A glutamate on an acidic helical face of the Bacillota regulatory protein ArsR lies at the heart of this site, where an antibody Fv meets it with hydrogen bonds, a salt bridge and nonpolar side chains. All structures and binding effects described here are computed rather than measured, and may be mistaken.

Target sequence: MENQNNLLECGRNIEQSIDFEFYKALFDPVRSEILKFLAIHGKKNITEIAENFTQDRSVISRHLELMNRYGILNKEKQNRSTFYELNNEYILEKFEATTNNLRELIQK

Starting antibody: VH: QVQLVQSGAEVKKPGSSVKVSCKASGGTSGYYTYHWVRQAPGQGLEYLGYIRMLFDYTNYNEKFKGRVTITADKSTSTAYMELSSLRSEDTAVYYCARWLPAAGPYDQGYWGQGTMVTVSS VL: DVVMTQSPLSLPVTLGQPASISCRSSQSVVVAPDDTRLYWFQQRPGQSPRRLIYKVSNRDSGVPDRFSGSGSGTDFTLKISRVEAEDVGVYYCMQSRHSPYTFGQGTKLEIK

Here is the predicted structure of the unmutated complex.
């Protein structure tokens, strides 16, 4: 009982230390290519992005919405067009937090 | 227990510069985000900017338009804020703080004791 | 800049009674699921600010459970279930979703 409770607490601390859902959203093969494209080319609308990918526009749109949902991309509407760009500060924030949380866990 | 200790009070003339230090001691080693906030006498809190020490990445409030510079020395766990071209309206208590926006079980949001900077002719 | 508007700005409260402070942001401060960048700080007379609440509702270590935070999107509330003498001070909300980070005007809590 006590050993099982200690293992469960350790598991929760690891889950609180690493935001796995954020990293799953970040490290998908297609989303990685979208991220690289936006890093190189800056803010772009859905059409400009999708033109550079072999996937259907609707597939690209779903990736963009997921990336925005998890804070990887900022979304902005201009004149009926939706634009996306990297949320660089949030991405840096997540790596910073992960690094520090892992340091705390290791030094236990 | 982490402590943030700031440098002492300063009296400055208009047009000069001030550099305030903020040294972290205690706790687990690591690279954190340091925030700078000021409070003019009888006024509320005003955000100046931050440094993410891990990446040497800074972000500044545009209101200060190149007058503020935030730096850090990782080897001494010390953050610095320099404010140039001082004006009388820059008279305030300047605070450093250390916290992560993605706060986890190990981030408790520490504040320094404050540094009074008085700008007078 | 995102404007953070607190209400009331002055809050006289009788000891042992509840207190409630409202904070409204001019833009959404949500960045991701379960990640809403709204914080509450307390500044007692003559002291440095102290973080009470991070990400809307999470109490910092050592903060009494009579403090609670709630809200979503742009509308947030700090509640003190039973005000004690040590709660006197100025309370600030802050957002860190948009640069620059911005504070509310502050709410001065006083014992009447």
């Amino acid at each position: 009982m006590e050993n099982q409770n200690n293992l469960l607490e350790c598991g929760r601390n690891i889950e609180q230390s690493i935001d796995f859902e954020f990293y799953k959203a970040l490290f998908d093969p297609v989303r990685s290519e979208i991220l690289k494209f936006l890093a190189i080319h800056g803010k772009k609308n859905i059409t400009e992005i999708a033109e550079n990918f072999t996937q259907d526009r609707s597939v690209i749109s779903r990736h963009l919405e997921l990336m925005n949902r998890y804070g990887i991309l900022n979304k902005e509407k201009q004149n009926r067009s939706t634009f996306y760009e990297l949320n660089n500060e949030y991405i840096l924030e997540k790596f910073e937090a992960t690094t520090n949380n892992l340091r705390e866990l290791i030094q236990k | 227990q982490v402590q943030l200790v700031q440098s002492g009070a300063e009296v400055k003339k208009p047009g000069s510069s001030v550099k305030v230090s903020c040294k972290a001691s205690g706790g687990t080693s690591g690279y954190y985000t340091y925030h700078w906030v000021r409070q003019a006498p009888g006024q509320g809190l005003e955000y100046l900017g931050y440094i993410r020490m891990l990446f040497d990445y800074t972000n500044y409030n545009e209101k200060f338009k190149g007058r503020v510079t935030i730096t850090a020395d990782k080897s001494t766990s010390t953050a610095y804020m320099e404010l140039s071209s001082l004006r009388s309206e820059d008279t305030a208590v300047y605070y450093c703080a250390r916290w992560l926006p993605a706060a986890g079980p190990y981030d408790q949001g520490y504040w320094g004791q404050g540094t009074m900077v008085t700008v007078s002719s | 800049d995102v404007v953070m508007t607190q209400s009331p700005l002055s809050l006289p409260v009788t000891l042992g009674q509840p207190a409630s402070i409202s904070c409204r942001s001019s833009q959404s401060v949500v960045v991701a699921p379960d990640d809403t960048r709204l914080y509450w700080f307390q500044q007692r007379p003559g002291q440095s600010p102290r973080r009470l609440i991070y990400k809307v509702s999470n109490r910092d270590s050592g903060v009494p459970d009579r403090f609670s935070g709630s809200g979503s999107g742009t509308d947030f509330t700090l509640k003190i279930s039973r005000v004690e003498a040590e709660d006197v001070g100025v309370y600030y909300c802050m957002q860190s979703r948009h640069s620059p980070y911005t504070f509310g005007q502050g709410t001065k809590l006083e014992i009447k």

Antibody residues are marked HC (heavy chain) or LC (light chain) and numbered sequentially along each chain; unmarked residues belong to the target. The central glutamate, E96, accepts hydrogen bonds from HC T33 and pairs with HC R52. Nearby, E89 meets polar groups of CDR-H2, and E93 pairs with LC R37. CDR-L1 covers R69, Y70 and Y90, while CDR-H1 reaches N100 and E104. Each trial is compared with the parent sequence, the best design so far.

The first trial makes HC S29W in CDR-H1, and predicted affinity is essentially unchanged. Serine only grazes R103 and Q107, and tryptophan finds no lasting partner despite its size. The substitution is not kept.

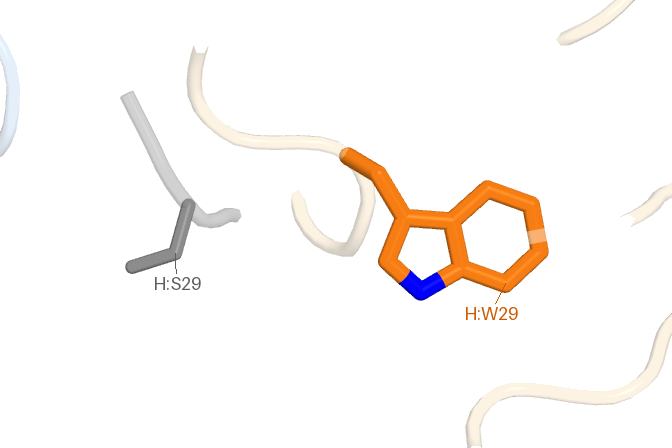
HC S29W, with no target residue near enough to draw; close-ups show old side chains in gray, new ones in orange and target residues in blue. The close-ups each come from a single predicted structure, whose polar contacts are dashed; the discussion ignores those that don't recur across predictions.

With HC T33E, also in CDR-H1, predicted affinity decreases sharply. Threonine hydrogen-bonds to E96 through its backbone and hydroxyl. The variant cannot be placed reliably on the target, but repulsion between neighboring carboxylates is a plausible cause.

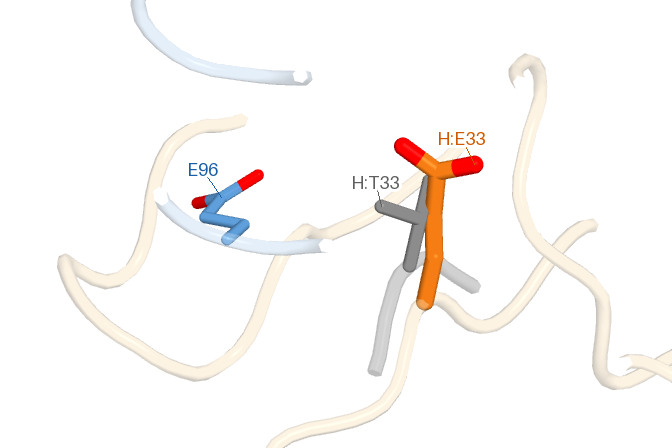
HC T33E beside target E96.

Combining HC Y50F in CDR-H2 with HC A102Y in CDR-H3 leaves predicted affinity about level. Removing the hydroxyl of HC Y50 costs a hydrogen bond to E89, while the new tyrosine rests against A97. The effects may cancel or may both be small, and neither substitution is retained.

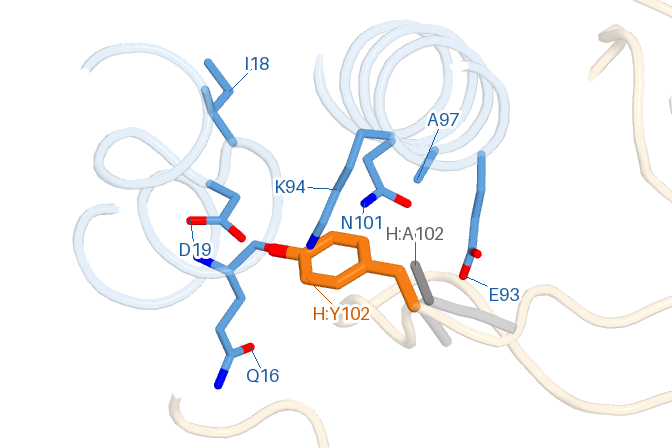
HC A102Y among target residues including E93, K94, A97 and N101.

HC S29H makes no appreciable difference to predicted affinity. Histidine skims R103 and Q107 just as serine does, suggesting that this peripheral position contributes little. The parent sequence stands.

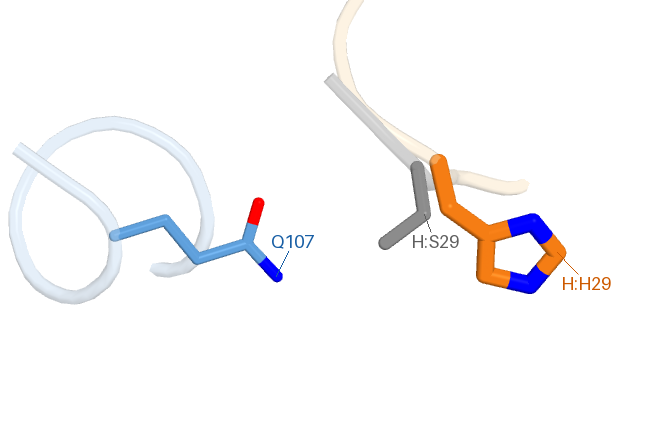
HC S29H near target Q107.

The next trial, LC D35Y in CDR-L1, brings a large decrease in predicted affinity. Aspartate accepts a hydrogen bond from Y90, and a bulky ring may not fit in its place. No dependable pose emerges to check that explanation.

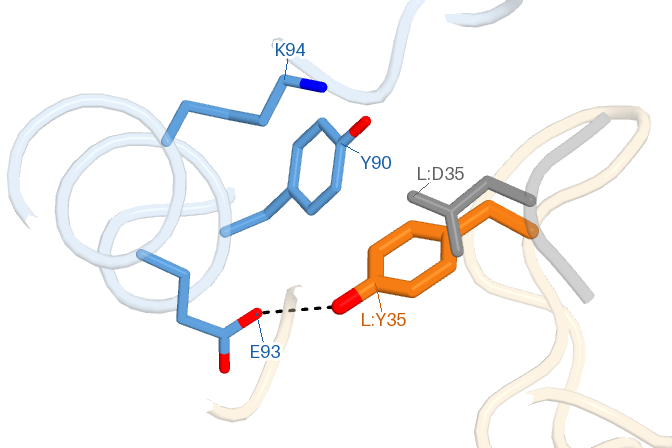
LC D35Y with target Y90, E93 and K94.

With HC Q108F in CDR-H3, predicted affinity increases. Neither side chain makes sustained contact with the target. Elsewhere, HC T28 gains contact with R103, while hydrogen bonds from HC Y32 to E104 and HC Y57 to E89 disappear. These contacts do not explain the gain, though an effect on loop shape is possible. HC Q108F joins the parent sequence.

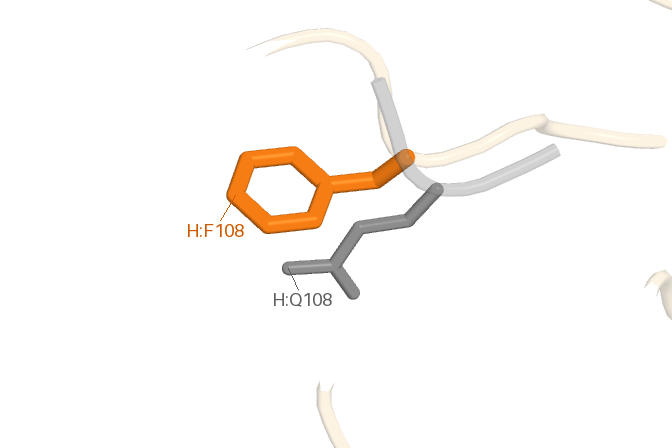
HC Q108F, with no target residue close enough to show.

Pairing HC Y57T in CDR-H2 with HC P101T in CDR-H3 holds predicted affinity roughly steady. The tyrosine lies against E89 and L92, whereas its replacement hardly reaches L92. HC T101 exchanges proline's packing against E93 for a hydrogen bond, which may compensate. The pair is not carried forward.

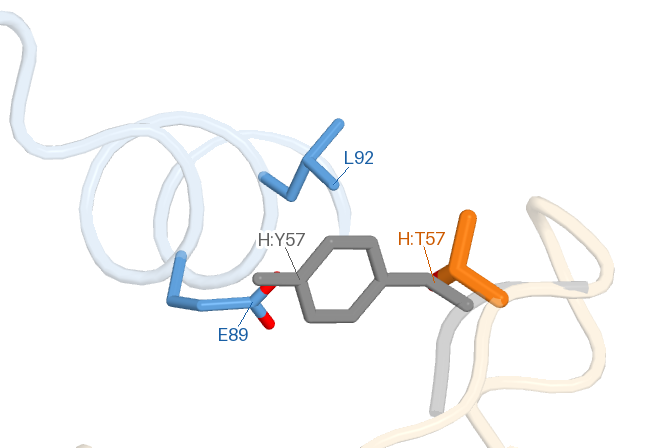
HC Y57T beside target E89 and L92.

HC F55P, in CDR-H2, decreases predicted affinity. Phenylalanine leans on L92, but proline only brushes it, and HC T33 loses its hydrogen bonds to E96. Proline offers less nonpolar surface and restricts the backbone, so it may also unsettle neighboring loops.

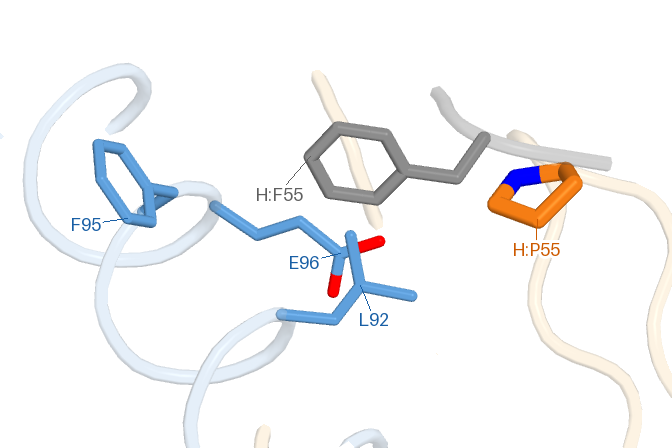
HC F55P with target L92, F95 and E96.

At the same position, HC F55L also lowers predicted affinity. Leucine preserves the L92 contact, although HC L54 loses its contact with E96. Being hydrophobic is apparently not enough here, and the broad, flat ring may fit the helix better.

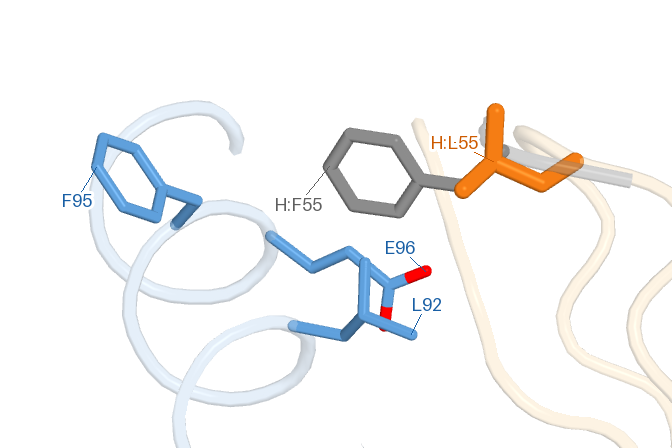
HC F55L facing target L92, F95 and E96.

When CDR-L1 takes LC P33G, predicted affinity decreases. Proline sits against R69 and Y70, while glycine retains only a glancing contact with R69. Removing the side chain probably sacrifices packing and may loosen the loop.

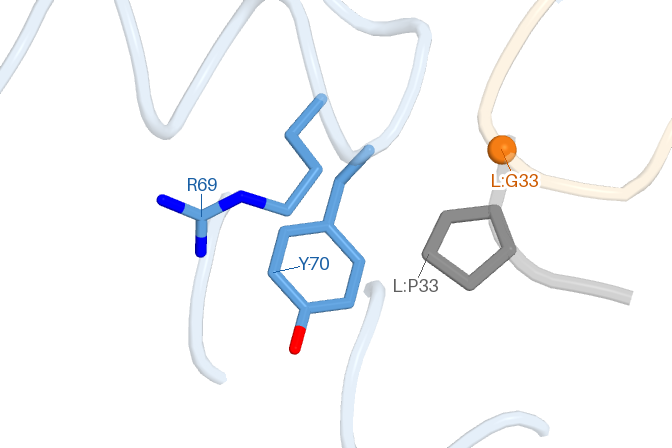
LC P33G beside target R69 and Y70.

Together, HC R52M and HC F55L decrease predicted affinity. Methionine touches L92, E93 and E96 but cannot reproduce arginine's salt bridges to those glutamates; the leucine still meets L92. Losing positive charge here is plausibly costly, but HC F55L is unfavorable alone, so methionine's share is uncertain.

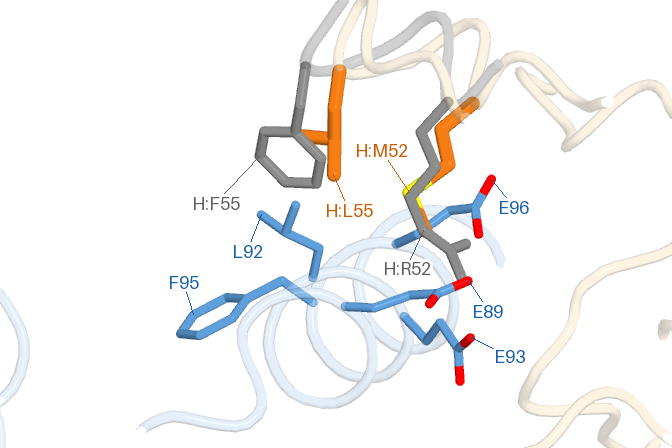
HC R52M and HC F55L with target E89, L92, E93, F95 and E96.

LC P33I increases predicted affinity. Isoleucine maintains the packing against R69 and Y70 and adds a backbone-to-backbone hydrogen bond with R69, while HC Y57 regains its bond to E89. Unlike proline, isoleucine has a backbone NH to donate. So does glycine, which suggests that the benefit also requires a substantial side chain. The parent sequence now includes LC P33I.

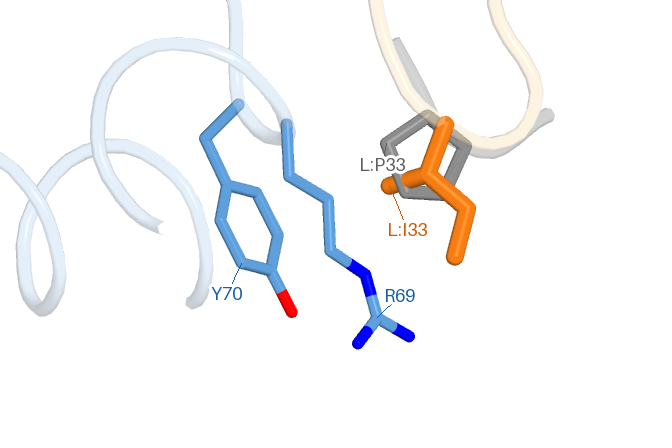
LC P33I beside target R69 and Y70.

On introducing HC F55D, predicted affinity decreases. The ring contacts L92 and E96 in the current parent sequence, whereas aspartate holds on to neither. Hydrogen bonds from HC T33 to E96 and HC Y50 to E89 also vanish. A short, negative side chain seems poorly suited to a patch formed by leucine and glutamate.

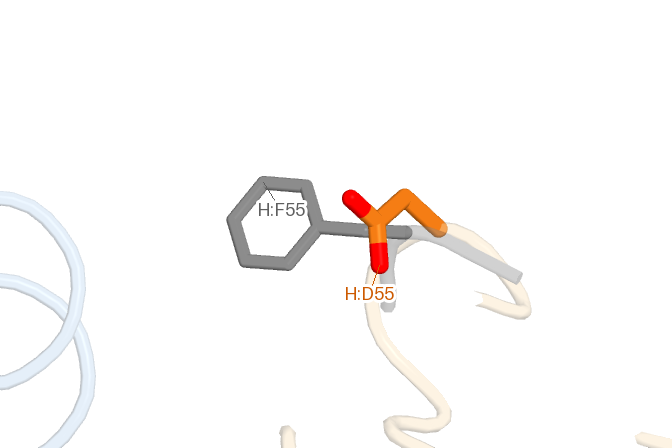
HC F55D, with no target residue within drawing range.

A trial of LC V31I in CDR-L1 with LC R97S in CDR-L3 gives a decrease in predicted affinity. Isoleucine touches Y90 as valine does, but serine loses arginine's hydrogen bond to N74. That loss is the more visible explanation, although the trial does not separate the substitutions.

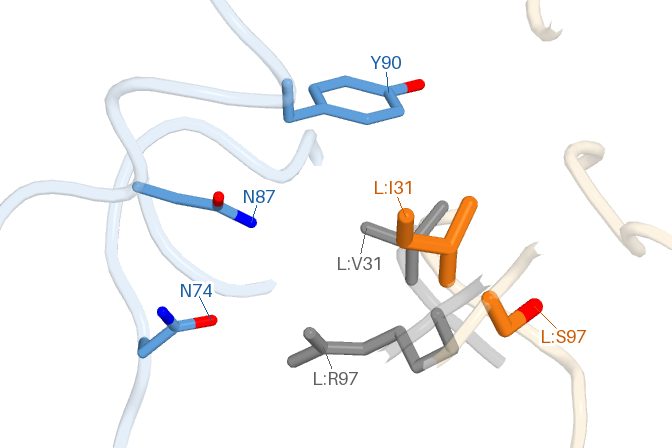
LC V31I and LC R97S with target N74, N87 and Y90.

HC T33R lowers predicted affinity. Arginine forms salt bridges with E89 and E93, but threonine's hydrogen bonds to E96 are gone, as is the bond from HC Y50 to E89. Since either charge is unfavorable here, the position probably needs threonine's compact hydrogen-bonding geometry.

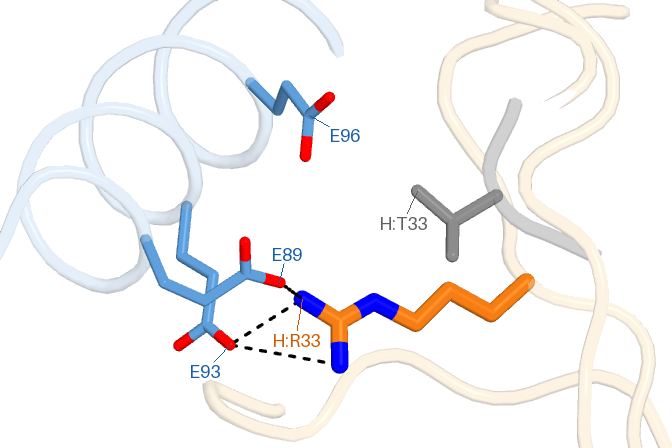
HC T33R among target E89, E93 and E96.

With LC V31Y, predicted affinity decreases. Tyrosine keeps valine's contact with Y90 and adds a hydrogen bond to N87, yet the bonds from HC N59 to E89 and LC R97 to N74 are lost. The larger ring may gain its own contacts by displacing others.

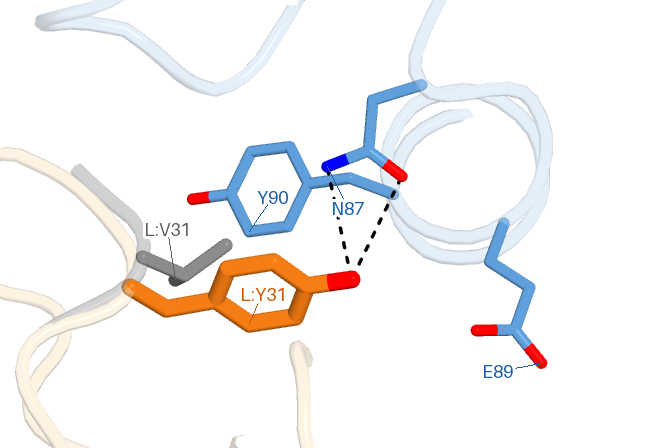
LC V31Y near target N87, E89 and Y90.

Combining HC Y106F in CDR-H3 with LC S99K in CDR-L3 increases predicted affinity. Phenylalanine settles against N101, which the tyrosine scarcely reaches. Lysine forms a salt bridge with E89 where serine has no stable partner, and HC R52 also pairs with E89. These gains appear to outweigh losses that include the HC T33 backbone bond to E96 and the HC Y57 bond to E89. Neither substitution can be credited alone, and both are kept.

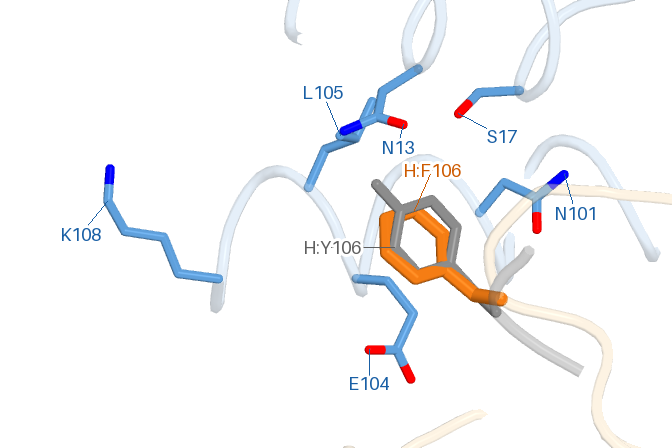
HC Y106F with target N13, S17, N101, E104, L105 and K108.

The best design overall carries HC Y106F, HC Q108F, LC P33I and LC S99K. Its predicted affinity is far higher than that of the starting antibody, although its interface is modelled with only moderate confidence.

Final antibody: VH: QVQLVQSGAEVKKPGSSVKVSCKASGGTSGYYTYHWVRQAPGQGLEYLGYIRMLFDYTNYNEKFKGRVTITADKSTSTAYMELSSLRSEDTAVYYCARWLPAAGPFDFGYWGQGTMVTVSS VL: DVVMTQSPLSLPVTLGQPASISCRSSQSVVVAIDDTRLYWFQQRPGQSPRRLIYKVSNRDSGVPDRFSGSGSGTDFTLKISRVEAEDVGVYYCMQSRHKPYTFGQGTKLEIK

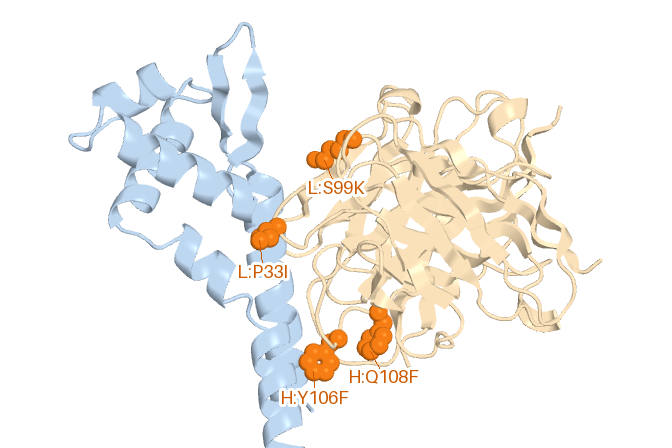
The whole final complex, with the target pale blue, the antibody pale orange and side chains that differ from the start as orange spheres.

Against this target, the predictions favor well-placed positive charge facing E89, E93 and E96, supplied by HC R52, LC R37 and LC K99. Around it, they favor nonpolar side chains of suitable shape: aromatic HC F55 against L92, compact LC V31 against Y90, and LC I33 against R69 and Y70, with its backbone free to hydrogen-bond. The polar links from LC D35 to Y90 and LC R97 to N74 appear worth preserving. HC F108 seems to help indirectly, while HC F106 against N101 and LC K99 are supported only as a pair.

The predictions disfavor acidic substitutions facing the glutamates, glycine in place of LC I33, and tyrosine in place of LC V31 or LC D35. They also prefer small, neutral HC T33 to either charged replacement, even though its bonds to E96 do not persist in the final model. Even on this acidic surface, a new salt bridge does not guarantee higher predicted affinity if it disturbs the surrounding fit.